Designing a minibinder against an HPF/RaiA family protein

The target, an HPF/RaiA family ribosome-associated protein from Hufsiella ginkgonis: MQILSNTDKNIPGNERFHAYLEEKLTTSLHRFSNRITRVEAHLGDENGQRNSDDDKRCLLEAHLVGHQPVVVTAHAAEVEQSINAAIAKLKAALDTVVGKLTDHYR

The starting binder, 80 residues long: SEREARRRRALLRKYGREFARELGITRYRLIQLTDTLLVLEDEDSDAFNVTVELDPAAGTYVIAIYNSVLEELGRRIVPA

Predicted complex (target, then binder):
């Protein structure tokens, strides 16, 4: 499972932050690793002009073998919160999507 | 070709708006657009995939919208 990340100019992106995301996504999505070819994370700041009230966005795309990607978004006051919320949404969506695929093969 | 890619993106935008209207998604934004996929996000941060595929046997484009668990919510068929 490959992890790609992009940040907009208002969110610092560096090697440590990418390693944090890679570990977090790999660990959180481990049970789906045989179905997912890659996960793309897009992190942004909706306003860019606001301080503590800025709406941080996390978009996750999980690319499945032979299917269109599962895409989720989440917003929060802080980057880590937006990541955690997006991961929770993605896991729930993948449970549903992968469950359908398993039922069809059986 | 660049012409076909532009046609696909135009179809995605046009029918993305129509799907949003039909589904009662009154406020949304485009958060991704490629030659084959448009993603809409509504006010509740729910994402919807709009896809465009050529049906070569029929000579038509099939444009369809899906929720975040990839359930199809609607489709349109237009001549290529």
């Amino acid at each position: 499972m490959q992890i790609l990340s992009n940040t907009d100019k208002n969110i610092p992106g560096n090697e440590r932050f990418h390693a944090y995301l890679e570990e977090k996504l790999t660990t959180s999505l481990h049970r789906f690793s045989n179905r997912i070819t890659r996960v793309e994370a897009h992190l942004g700041d909706e306003n860019g002009q606001r301080n503590s009230d800025d709406d941080k966005r996390c978009l996750l795309e999980a690319h499945l073998v032979g299917h269109q990607p599962v895409v989720v978004t989440a917003h929060a006051a802080e980057v880590e919160q937006s990541i955690n919320a997006a991961i929770a949404k993605l896991k729930a969506a993948l449970d549903t999507v992968v469950g359908k695929l398993t039922d069809h093969y059986r | 070709s660049e012409r076909e890619a532009r046609r696909r993106r135009a179809l995605l935008r046009k029918y993305g708006r129509e799907f949003a209207r039909e589904l009662g998604i009154t406020r949304y934004r485009l958060i991704q657009l490629t030659d084959t996929l448009l993603v809409l996000e509504d006010e509740d941060s729910d994402a919807f995939n709009v896809t465009v595929e050529l049906d070569p046997a029929a000579g038509t484009y099939v444009i369809a919208i899906y929720n975040s668990v990839l359930e199809e919510l609607g489709r349109r068929i237009v001549p290529a």

The site spans several target strands, the loop around Q68 and P69, and a helix bearing K89, A93, T96, V97 and K100. The binder meets the strands mainly with its own strands, and reaches the helix with a loop at positions 69 to 71.

All complexes here are computer models, and every binding outcome is a prediction drawn from them. Mutations are always in the binder, and each mutant is compared with the parent, the best design so far.

Problem: What does I31L+Q32K+T51S do to the starting binder?

Solution: It is predicted to be helpful, and becomes the parent. Binder Q32 hydrogen-bonds to target E61, whereas K32 forms salt bridges with E40 and E61, a plausible gain on this acidic patch. Binder L31 keeps target L59 and adds T73, while position 51 still only grazes the target.

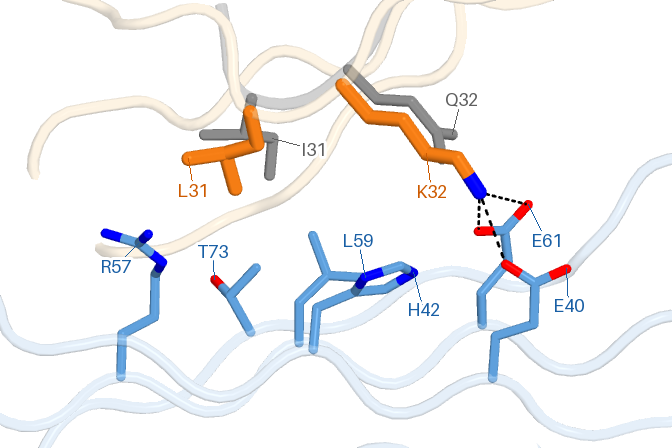
Q32K and I31L near target E40, L59, E61 and T73, with old side chains gray, new ones orange and target residues blue. Each close-up shows one of several predicted models, with close polar atoms joined by dashes; the discussion ignores those that don't recur across predictions.

Problem: How does L37A+N49F+E71Q fare?

Solution: The prediction is very harmful, with no reliable binding pose. In the parent, L37 rests on target P69, N49 hydrogen-bonds to that proline's backbone, and E71 pairs with target K100. Any of these could matter.

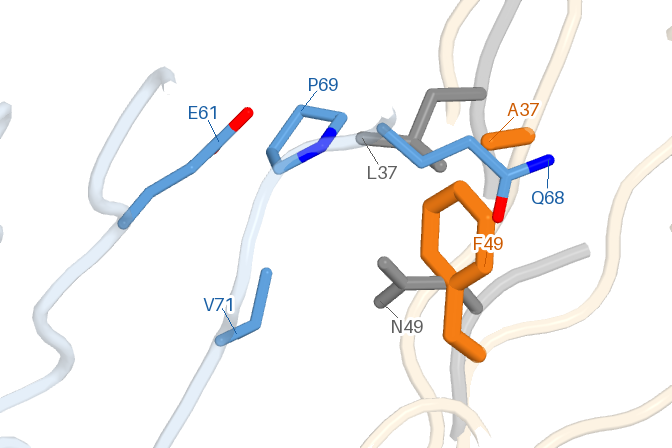
N49F and L37A near target Q68, P69 and V71.

Problem: What about K32Q+L37K, on the first and second strands?

Solution: This pair is predicted to be very harmful, and the model cannot place it confidently. Glutamine gives up the charge facing target E40 and E61, while lysine brings a charge to a nonpolar contact with target P69.

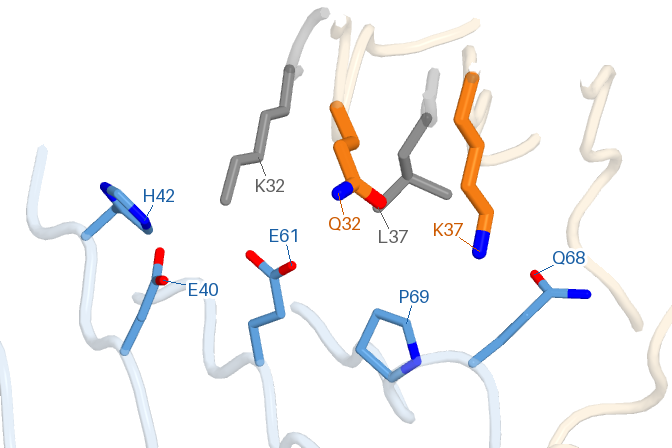
K32Q and L37K laid onto the parent's pose, near target E40, E61 and P69.

Problem: What follows from K32Y+N49E+L70V?

Solution: A very harmful result is predicted, without a dependable pose. Binder position 32 loses its charge, 49 gains one, and 70 shortens where leucine lies against target Q68, V70 and V97. Their effects cannot be separated.

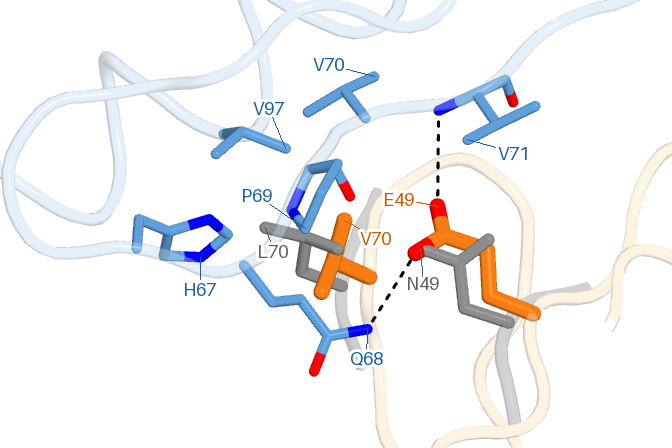
L70V and N49E near target Q68, P69, V70 and V97.

Problem: How does R29E+D46N compare with the parent?

Solution: It is predicted to be helpful and is carried forward. Binder R29 pairs with target E46 and hydrogen-bonds to H75, but sits near the like-charged R57. E29 reverses this, pairing with R57 while lying near E46. Binder position 46 has no lasting contact either way. Elsewhere, binder K32 gains target H42 and binder A47 gains V72, so the benefit may be indirect.

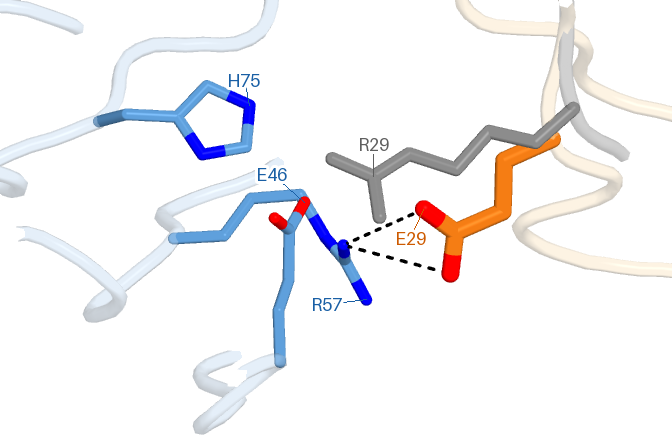
R29E near target E46, R57 and H75.

Problem: What happens with K32Q+L37S+V69A?

Solution: The model rates it very harmful and finds no convincing pose. Besides losing the lysine's salt bridges and the leucine beside target P69, the binder trims V69, which sits against A93 and T96 on the target helix.

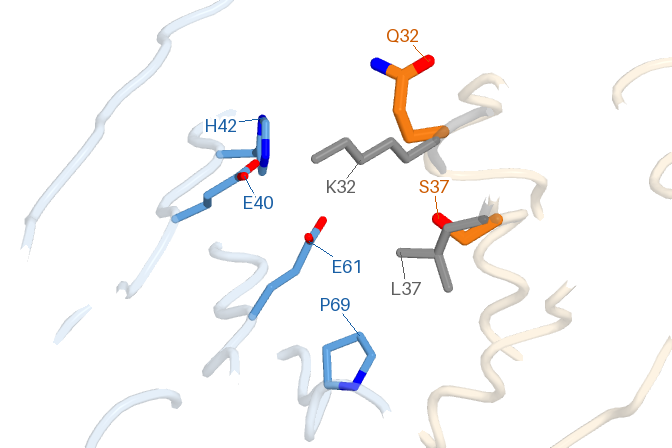
K32Q and L37S laid onto the parent's pose, near target E40, H42, E61 and P69.

Problem: What is the effect of E29A+L37W?

Solution: It is predicted to be harmless but no better, so the parent stays. Binder A29 gives up the salt bridge to target R57, along with the repulsion from E46, and the two may cancel. Binder W37 lies on target H63 instead of P69, and binder N49 loses its backbone hydrogen bond to P69.

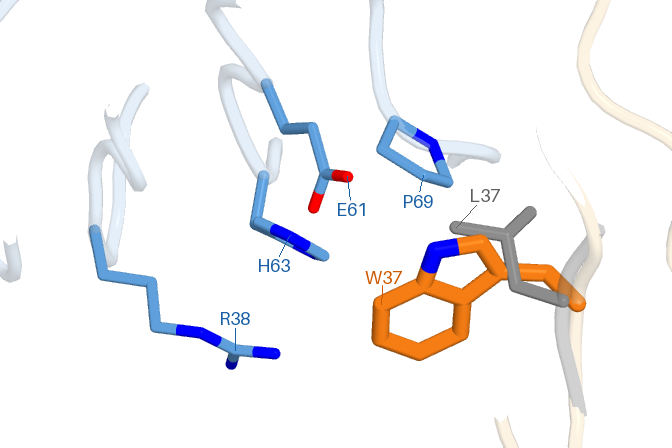
L37W near target E61, H63 and P69.

Problem: And two arginines, V39R+L70R?

Solution: These are predicted to be very harmful, leaving the pose unresolved. Binder V39 touches target L59, and binder L70 touches target V70 and V97. Long, charged side chains probably suit such greasy surfaces poorly.

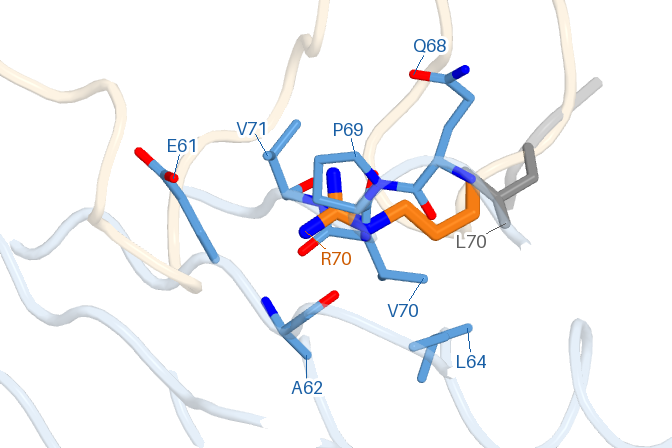
L70R laid onto the parent's pose, near target L64, Q68 and V70.

Problem: What does S45G+A47G+F48A do on the third strand?

Solution: The predicted effect is very harmful. Binder position 45 loses its backbone hydrogen bond to target T73, position 47 leaves V71 and V72, and 48 loses a faint touch on V71. Binder S68 also lets go of the target V71 backbone. Flexible glycines may loosen the strand.

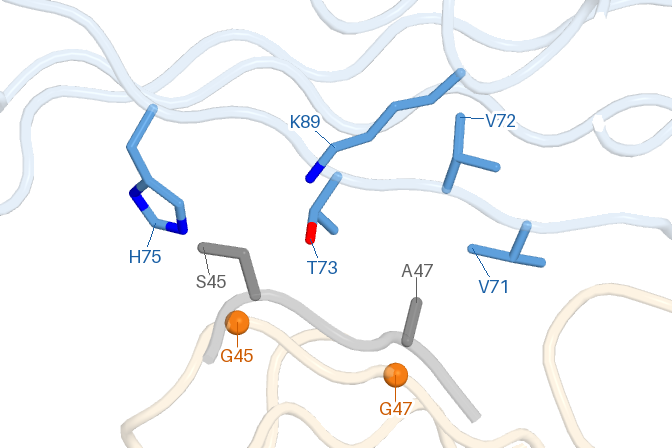
S45G and A47G near target V71, V72 and T73.

Problem: How do the charge reversals E29K+E41R turn out?

Solution: They are predicted to be very harmful. Both new residues form salt bridges with target E46, and R41 still contacts T73 and H75. However, the pairing with target R57 and binder E41's hydrogen bond to T73 disappear, and binder K32 leaves H42. New salt bridges alone do not guarantee improvement.

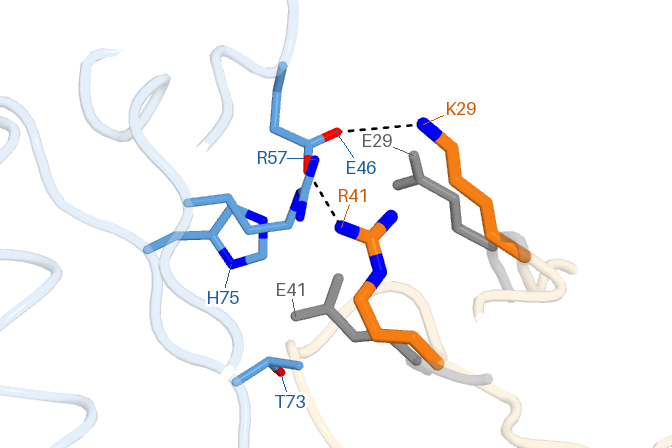
E41R and E29K near target E46, R57, T73 and H75.

Problem: What about S45T+N49M?

Solution: This mutant is predicted to be harmless, with no gain, and is not kept. Binder T45 retains the backbone bond to target T73, touches H75 and hydrogen-bonds to K89. Binder M49 trades a hydrogen bond and contact with target V71 for packing against Q68 and P69, while binder K32 packs less closely.

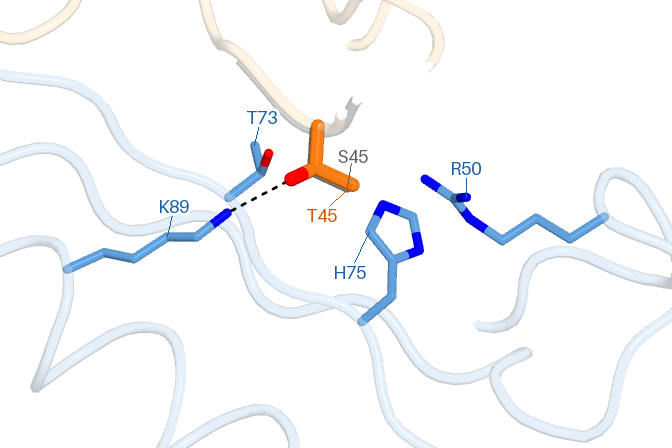
S45T near target T73, H75 and K89.

Problem: Where does E29P+E41Q+S45R lead?

Solution: To a very harmful prediction. Binder P29 cannot pair with target R57, and proline fits strands poorly. Binder Q41 keeps a hydrogen bond to target T73 but loses H75, which R45 now leans on. Binder S68 loses its bond to target V71.

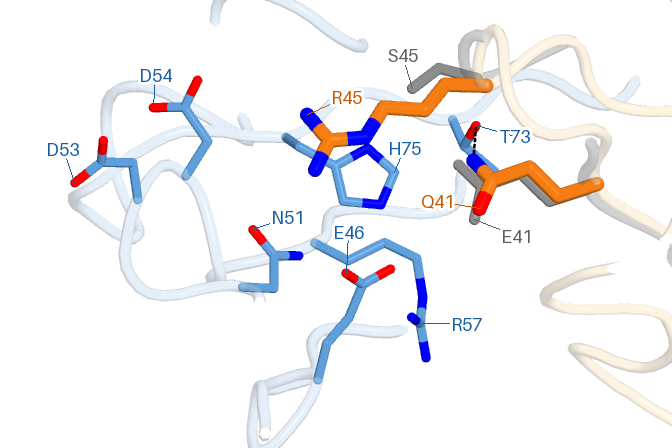
S45R and E41Q near target R57, T73 and H75.

Problem: What does N49L+E71D change?

Solution: The pair is predicted to be helpful and becomes the parent. Binder L49 exchanges asparagine's hydrogen bond for packing across target Q68, P69 and V71, and D71 preserves the salt bridge to K100. Binder L37 slips away from P69. Covering this largely nonpolar patch may help, though neither mutation is tested alone.

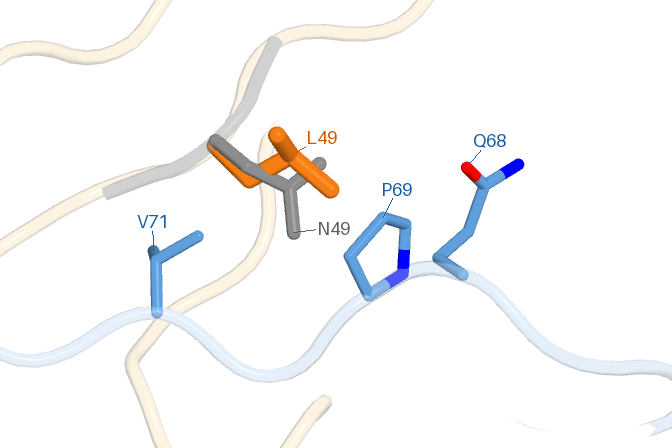
N49L near target Q68, P69 and V71.

Problem: How does E41Q+S68D+V69A perform?

Solution: It comes out as very harmful in the model, with no trustworthy pose. The mutations alter binder E41's link to target T73 and H75, S68's hydrogen bond to the target V71 backbone, and V69's fit against the helix.

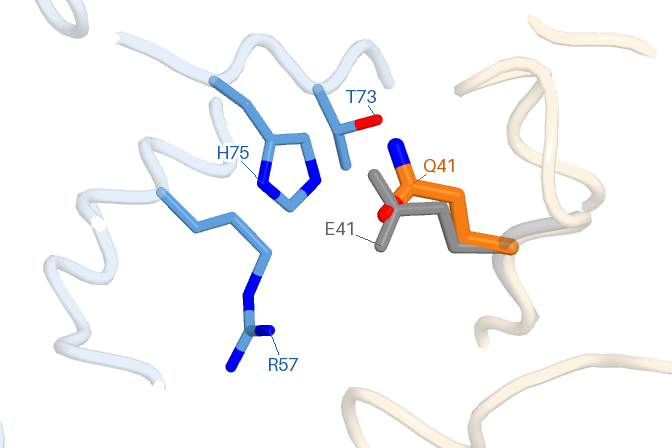
E41Q laid onto the parent's pose, near target R57, T73 and H75.

Problem: What comes of K32Q+L70I+I77V?

Solution: It is predicted to be very harmful. Binder Q32 keeps only a hydrogen bond to target E61, losing E40 and H42. Binder I70 retains leucine's partners and adds target H67, position 77 stays off the interface, and binder S45 loses its backbone bond to K89. The missing charge seems the likeliest cause, though isoleucine's shape could contribute.

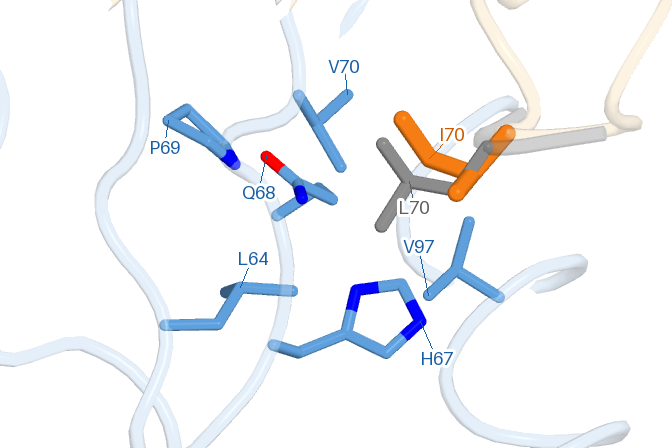
L70I near target H67, Q68, V70 and V97.

Problem: What about E41L+E53G, which replaces two glutamates?

Solution: The forecast is very harmful. Leucine cannot make binder E41's hydrogen bonds to target T73 and H75 and only brushes them, while G53 drops a hydrogen bond to Q68. Binder S45, A47 and S68 lose contacts too, suggesting a wider loosening.

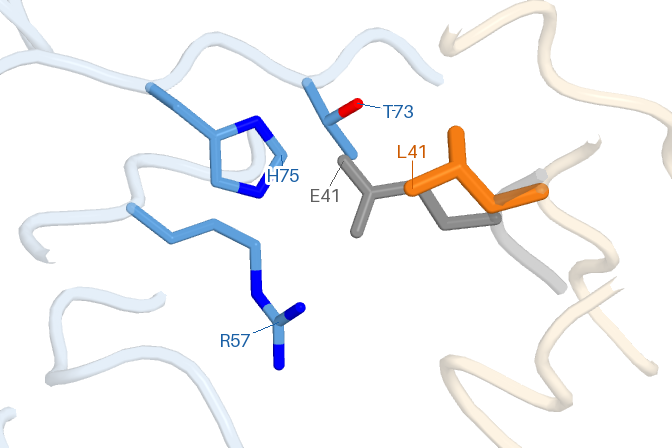
E41L near target R57, T73 and H75.

Problem: How does V39I+E41M+A47M fare?

Solution: Predictions make it very harmful. Binder M41 loses the hydrogen bonds to target T73 and H75, I39 moves from L59 to V71, and M47 shifts from V71 and V72 to T73. Binder S45 and S68 lose their backbone links, as if the added bulk displaces the strands.

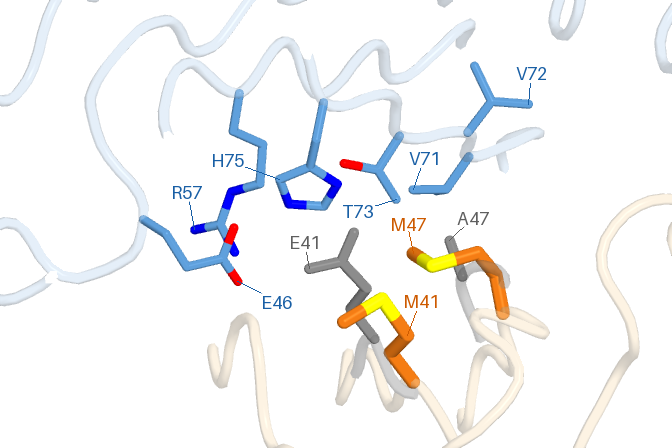
E41M and A47M near target V71, V72, T73 and H75.

Problem: What do the larger side chains of K32R+L37F+L49Y do?

Solution: They are predicted to be harmless, without improving on the parent, which stays. Binder R32 preserves the salt bridges to target E40 and E61, F37 settles against E61, and Y49 covers the same patch as leucine. This tolerance hints that the earlier N49F was not the main trouble in its mutant.

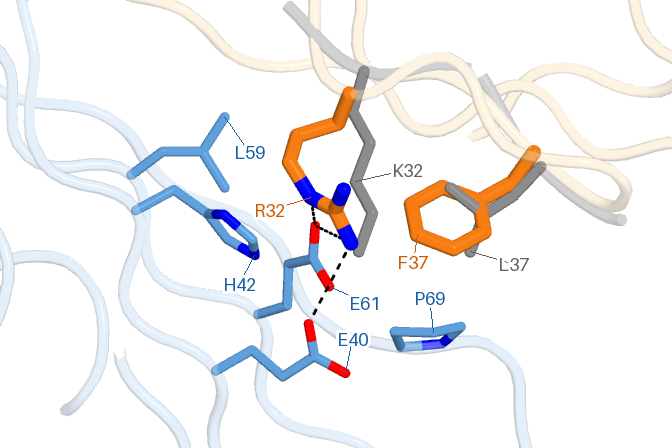
K32R and L37F near target E40, H42, E61 and P69.

Problem: What is the result of K32R+V69I?

Solution: Harmless and roughly level with the parent is the prediction, so it is not adopted. Binder R32 again pairs with target E40 and E61, and I69 keeps valine's contacts with A93, T96 and K100. Both preserve the original chemistry.

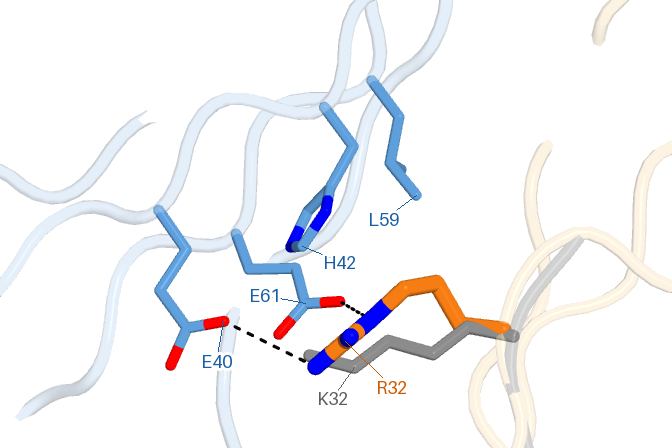
K32R near target E40, H42, L59 and E61.

The best design carries R29E+I31L+Q32K+D46N+N49L+T51S+E71D. It has a confidently modeled interface and is predicted to bind far better than the start.

Its sequence: SEREARRRRALLRKYGREFARELGITRYELLKLTDTLLVLEDEDSNAFLVSVELDPAAGTYVIAIYNSVLDELGRRIVPA

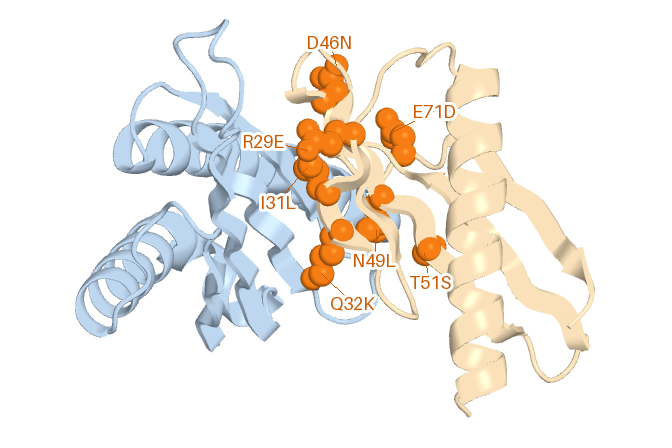
The final complex, target pale blue and binder pale orange, with side chains that differ from the start as orange spheres.

Since mutations come in groups, the lessons are inferences. The predictions favor lysine or arginine at binder position 32, facing target E40 and E61, and glutamate at 41, hydrogen-bonding to T73 and H75. Every mutant that removes either feature fares much worse. They also favor an intact third strand, with serine or threonine at 45 and alanine at 47, plus serine at 68 to reach the target V71 backbone.

For packing, the predictions favor leucine at binder position 49 over target Q68, P69 and V71, with methionine or tyrosine tolerated, and L31 and V39 against target L59. The binder loop does best with valine or isoleucine at 69, leucine at 70 and an acid at 71 for target K100. Position 29 accepts glutamate or alanine, and 37 accepts large hydrophobic residues.

The changes to avoid, by these predictions, are small or charged residues at 37, alanine at 69, arginine at the nonpolar contacts of 39 and 70, and glycines in the third strand.